# A three-helix minibinder against an ArsR family regulator

A phenylalanine on one of the target's helices anchors the geography of this site, with leucines and valines around it and charged side chains farther out. The target is an ArsR family transcriptional regulator from Actinomycetota, and the binder is a 65-residue miniprotein. All structures and binding effects described here come from prediction, not from experiment.

Target sequence: MLIGLLAESDRLAAFAAVVLGAGEVAEVAERTGLPARTVSAALRRLESGGLVETVDGRAVALVGAFKEAVRARPPAPAEPDAELDPDRAVAAVLRAFVRDGRIVQMPAAQGRRRLLLEHVVTTFEPGVRYSEREVNALLRAWYDDYAALRRYLVDEVLLTRRDGVYWRSGGPVDLDPGPAASDPDGLPG

Starting binder: GRDEEERRRASKLVTRMLKRFPRYALQILFFVIEMLEAGDPSNLYRELKRFERILERAEAARAAR

That phenylalanine is target Phe66, and the binder's helix 2 lies against it. Helix 1 runs past target Leu20, Glu30 and Arg31, while helix 3 faces target Val128, Tyr130 and Glu134. Every swap is in the binder, and each mutant is compared with the parent sequence, meaning the best design up to that point.

## The polar rim

Relative to the parent sequence, A25I+E34K+R57K makes the predicted interaction weaker. Ile25 touches target Leu12 as the alanine did, and Lys57 adds a salt bridge to target Glu134. But where Glu34 lay against target Asn136, Lys34 sits beside target Arg102. The binder also shifts, and its Gln27 loses contact with the target. Repulsion between like charges may contribute, though the swaps cannot be separated.

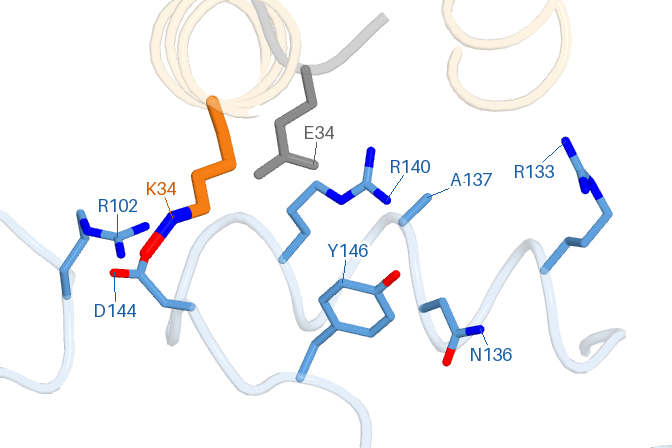
E34K near target Arg102, Asn136 and Arg140, with the old side chain gray, the new one orange and target residues blue. Throughout, dashed lines are the polar contacts of just the one model drawn; the description keeps to bonds found in a majority of the models.

The F31W mutant's predicted affinity seems about the same as the parent's. Phe31 rests on target Arg133, Glu134 and Ala137, whereas the larger indole only grazes Ala137. Other helix 2 residues pick up contacts, which may compensate.

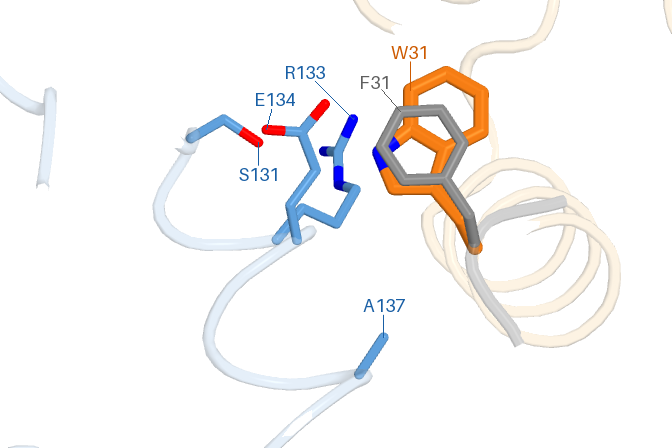
F31W beside target Arg133, Glu134 and Ala137.

The computed outcome of R57V is essentially no change in binding. Arg57 leans on target Val128 and the valine on target Glu125, so a long, positive side chain appears dispensable here.

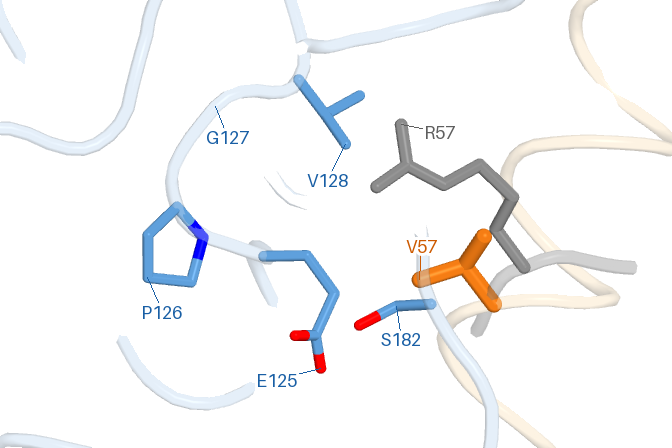
R57V beside target Glu125 and Val128.

Against the parent sequence, R8D+K12R+A58N weakens the modelled interaction. Binder Arg8 and Lys12 each form a salt bridge with target Glu30. Both bridges disappear, and Arg12 instead hydrogen-bonds to that residue's backbone. Asn58 reaches target Glu125 and Tyr130, which the alanine did not, while binder Phe31 leaves target Arg133 and Glu134. The lost charge pairing is one plausible cost.

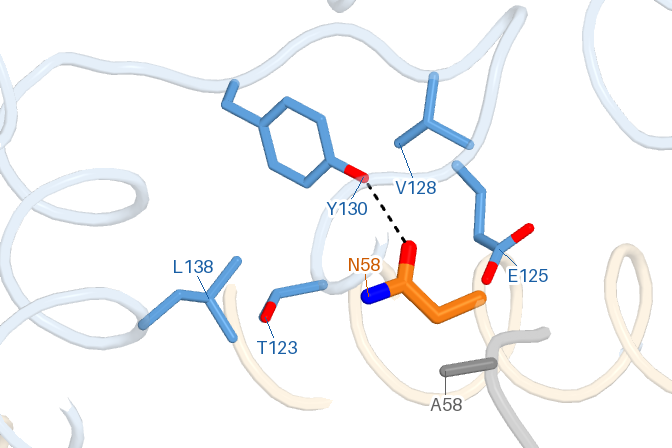
A58N near target Glu125 and Tyr130.

## The hydrophobic patch and its border

V32A appears to leave predicted affinity where it was. The alanine is too short to keep the valine's contact with target Leu20, but binder Ser11 and Val14 now meet that leucine, perhaps covering the gap.

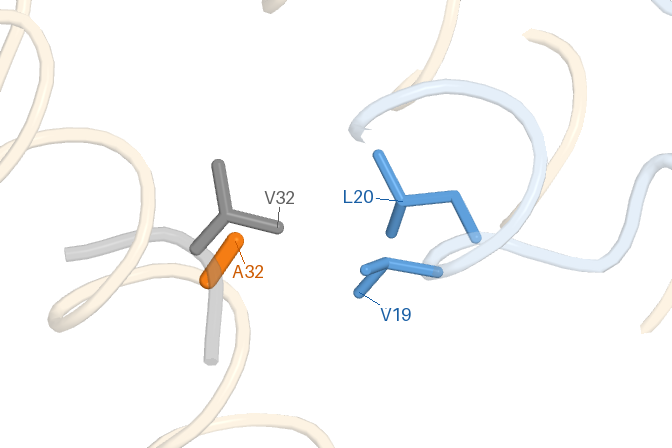
V32A next to target Val19 and Leu20.

The outcome of L26M+L29F+L44A is a large predicted loss of binding. Leu26 spans target Phe66 and Val70, and methionine keeps only Phe66. Leu29 touches target Phe15, Ala16 and Phe66, and phenylalanine trades Phe66 for Leu12. Ala44 gives up a marginal contact with target Leu20. All the new side chains are nonpolar, so I suspect a poorer fit of shape, though trimming Leu44 could also loosen the binder's own core.

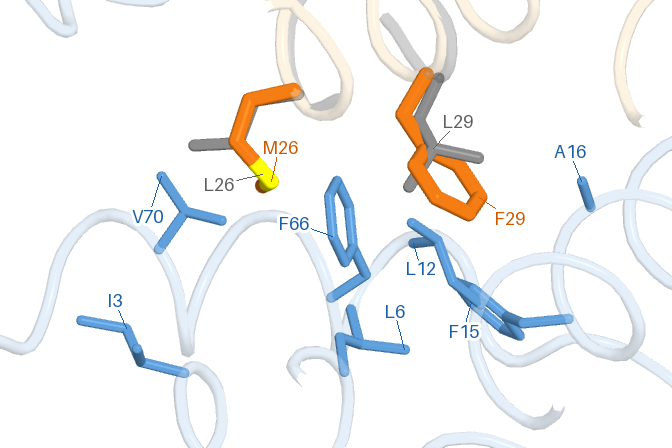
L29F and L26M among target Leu12, Phe15, Ala16, Phe66 and Val70.

Compared with the parent sequence, L18V makes the predicted interaction neither stronger nor weaker. Valine still reaches target Leu12, so the smaller hydrophobe seems sufficient.

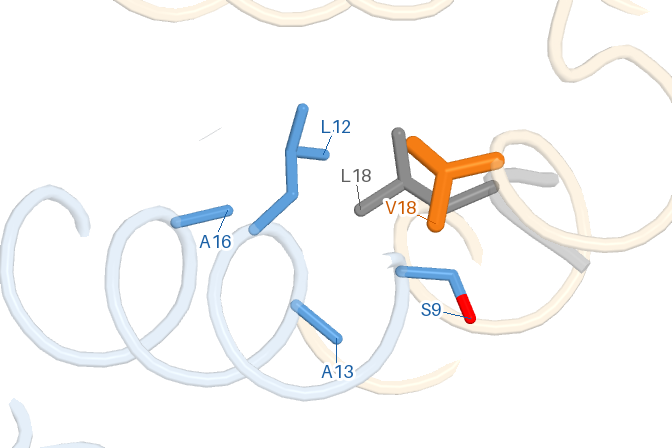
L18V facing target Leu12, Ala13 and Ala16.

The E37W mutant's computed affinity looks much like the parent's. The glutamate's salt bridge to target Lys67 goes, and tryptophan finds no lasting partner. That bridge probably adds little, as is common for ion pairs that compete with water.

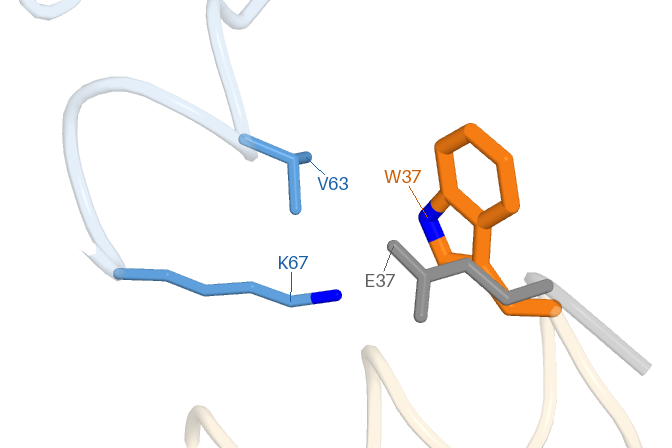
E37W near target Val63 and Lys67.

The modelled result of R8H+S11W+I54M is poorer engagement of the target. His8 exchanges the bridge to target Glu30 for a hydrogen bond to target Arg31, and Trp11 adds target Leu20 to the serine's Arg31 contact. Met54 keeps target Tyr130 but trades Val128 and Glu134 for Leu138. The binder shifts, its Arg7 and Ala10 come off Leu20, and its Lys12 loses the bridge to Glu30. The bulky indole may be displacing helix 1, but it is not tested alone.

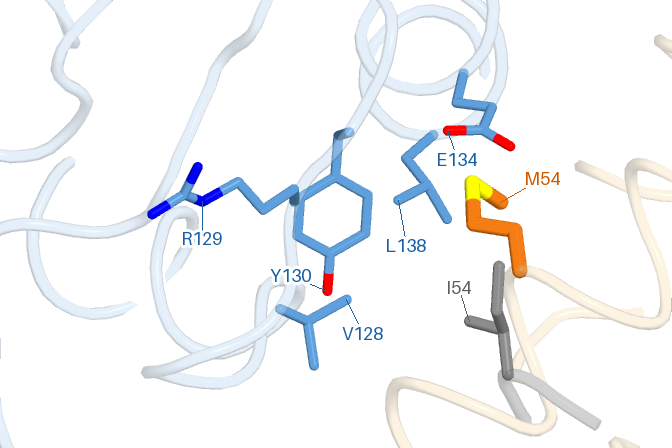
I54M among target Val128, Tyr130, Glu134 and Leu138.

## Helix 3 and the binder's tail

Relative to the parent sequence, R65K leaves the predicted interaction about as strong. The terminal arginine pairs with target Glu125 and Asp174, and lysine keeps only Asp174. A chain end is usually mobile, which may make such pairs cheap to lose.

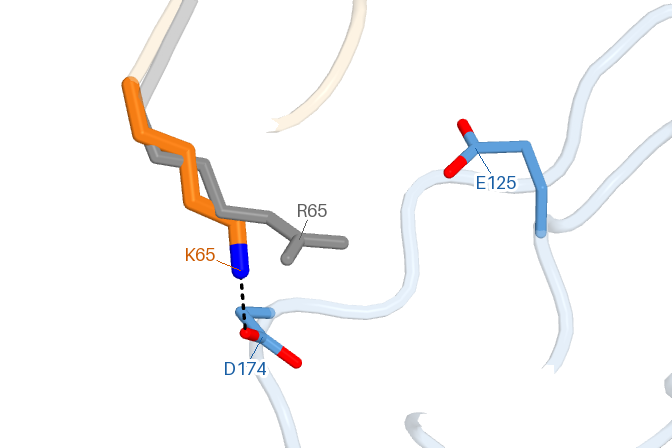
R65K near target Glu125 and Asp174.

Seemingly, the R50E mutant also matches the parent in predicted affinity. Arg50 forms a salt bridge with target Glu134 and a hydrogen bond to the backbone of target Arg129. Glutamate loses both and puts like charges together. These contacts would suggest a penalty, and they do not explain its absence.

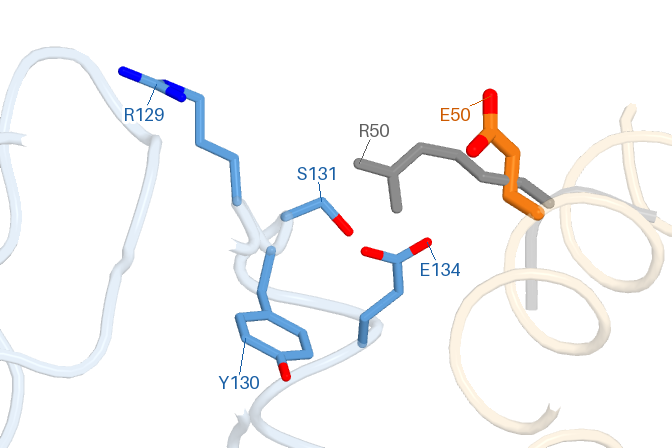
R50E beside target Arg129 and Glu134.

The outcome of R57E is no appreciable change in computed binding. Glutamate only brushes target Val128, where arginine rested against it. With positive, nonpolar and negative side chains all tolerated, this position probably carries little load.

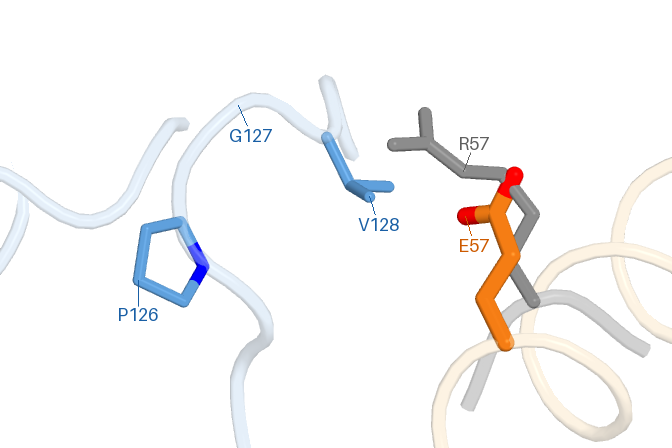
R57E near target Pro126, Gly127 and Val128.

## Helix 1 and the flanks of the site

Against the parent sequence, L18F neither strengthens nor weakens the modelled interaction. The ring extends the leucine's contact with target Leu12 to Ala13 and Ala16. Taken with the valine result, this suggests a roomy spot that does not reward extra size.

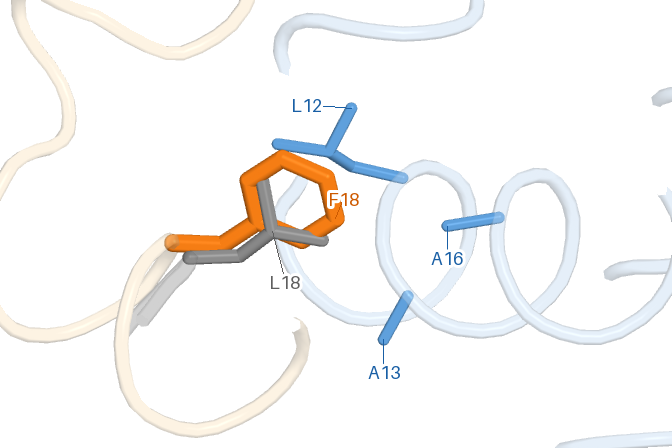
L18F against target Leu12, Ala13 and Ala16.

The R8D mutant's predicted affinity appears level with the parent's. Aspartate gives up the bridge to target Glu30 but forms one with the adjacent Arg31, so this surface offers a partner for either charge. R8D by itself therefore does not account for the earlier R8D+K12R+A58N result.

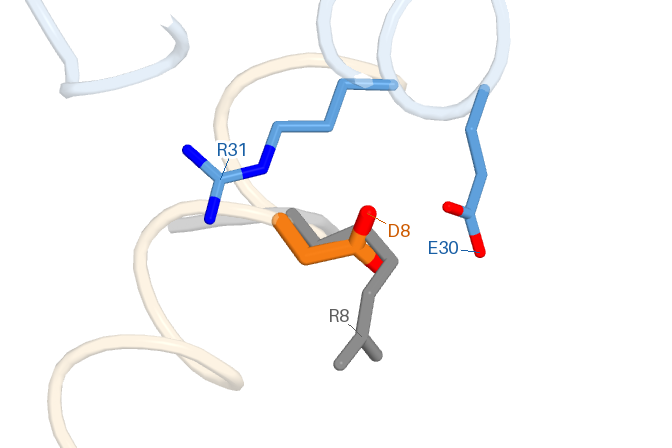
R8D beside target Glu30 and Arg31.

For predicted engagement, A58Q amounts to no change. Alanine has no stable contact, while glutamine hydrogen-bonds to the backbone of target Thr123. The bond may only repay the cost of shedding water and ordering a flexible side chain.

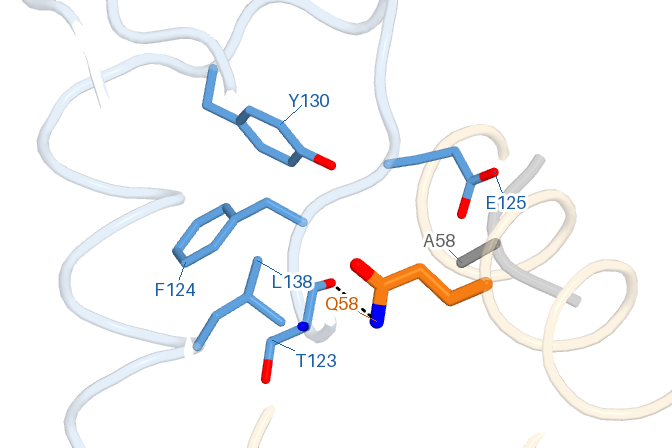
A58Q near target Thr123, Glu125 and Tyr130.

Relative to the parent sequence, S11A+K19R+A25R makes the predicted interaction stronger. Ser11 touched only target Arg31, whereas Ala11 also meets Ala17 and Leu20. Arg19 hydrogen-bonds to the backbone of target Thr32, where lysine had no steady partner, and Arg25 keeps the alanine's contact with target Leu12. A small, helix-favoring methyl group suits that nonpolar niche, and a guanidinium is a good hydrogen-bond donor, but no single swap can be credited. All three are carried into the new parent sequence.

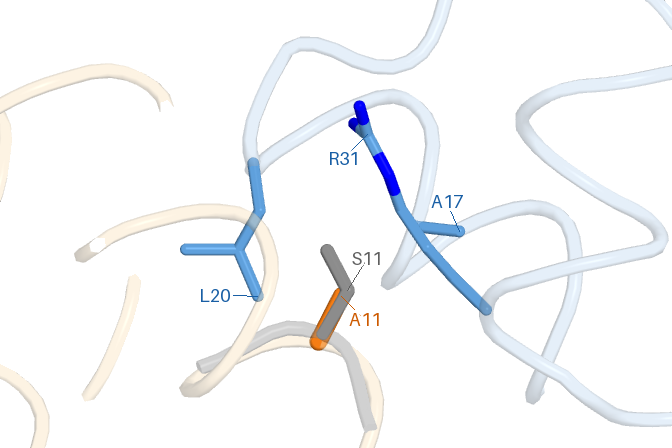
S11A among target Ala17, Leu20 and Arg31.

## Around the start of helix 2

The L18Y+L26A+R57K mutant's predicted affinity appears far lower than that of the new parent. Tyr18 spreads from target Leu12 onto Ala13 and Ala16, much as phenylalanine did, and Lys57 stays on target Val128. Ala26 loses both target Phe66 and Val70, touching Leu2 instead, and binder Leu29 comes off target Ala16. Since positions 18 and 57 tolerate other swaps, losing Leu26 is the likeliest cause, although the tyrosine's hydroxyl could also matter.

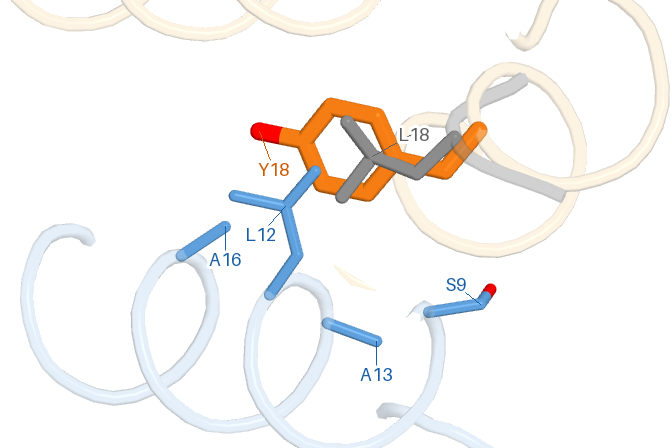
L18Y against target Leu12, Ala13 and Ala16.

The computed outcome of Q27S is an improvement in binding. Gln27 lies across target Ala137, Leu138 and Ala141, while serine sits on Ala137 and hydrogen-bonds to its backbone. Binder Arg23 now reaches target Ala141 and the backbone of Gly101, and binder Tyr24 meets target Leu138, though binder Phe31 and Phe51 each give up a contact. The shorter side chain seems to let the neighboring loop settle against the target. This swap is kept.

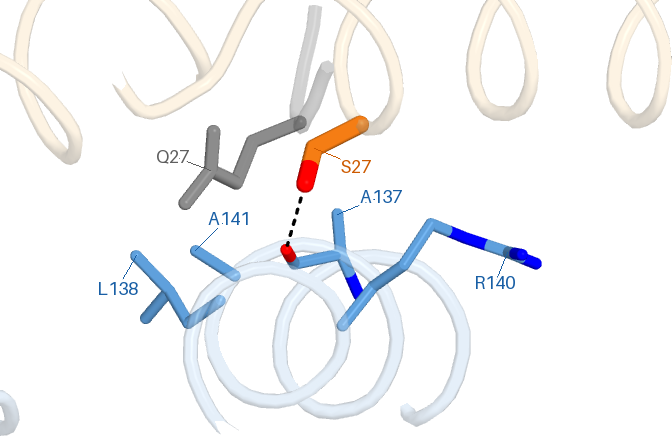
Q27S beside target Ala137, Leu138 and Ala141.

## What the target asks of a binder

The best design overall carries S11A+K19R+A25R+Q27S. It is predicted to bind far better than the starting design, and its interface is modelled with confidence.

Final binder: GRDEEERRRAAKLVTRMLRRFPRYRLSILFFVIEMLEAGDPSNLYRELKRFERILERAEAARAAR

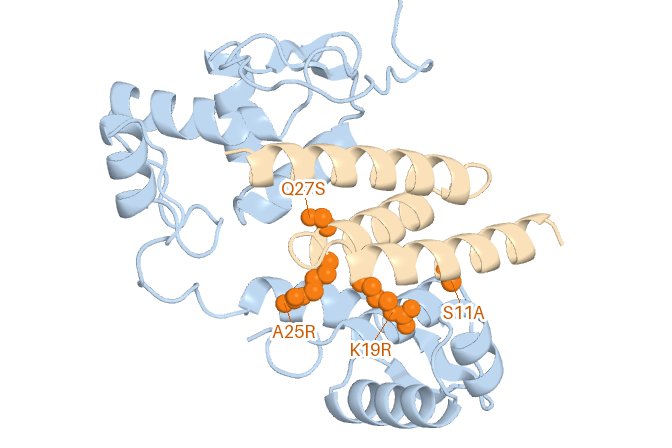
The final complex, with the target pale blue, the binder pale orange and side chains that differ from the start as orange spheres.

The predictions favor a hydrophobic helix 2, with binder Leu26, Leu29, Phe30 and Ile33 gathered around target Phe66. Leucine looks worth keeping at 26 and 29. Both large losses replace Leu26 and give up its contact with target Val70, although each includes other swaps. Binder position 27 does better with a small serine that can bond to the target's backbone, and this is the only gain traced to a single swap.

On helix 1, the models favor Ala11 near target Leu20 and Arg19 near target Thr32, as a set with Arg25 on helix 2. Binder Lys12 is also worth preserving, since its bridge to target Glu30 disappears in two mutants predicted to bind more weakly. Position 18 accepts small or large hydrophobes, and the single swaps tried at 8, 31, 32, 37, 50, 57, 58 and 65 make little predicted difference.

The predictions argue against reshaping the leucines at the hydrophobic center and, more tentatively, against bulk at binder position 11 or a positive charge at 34, near target Arg102. They favor close fit with the target's helices over additional polar contacts at the rim.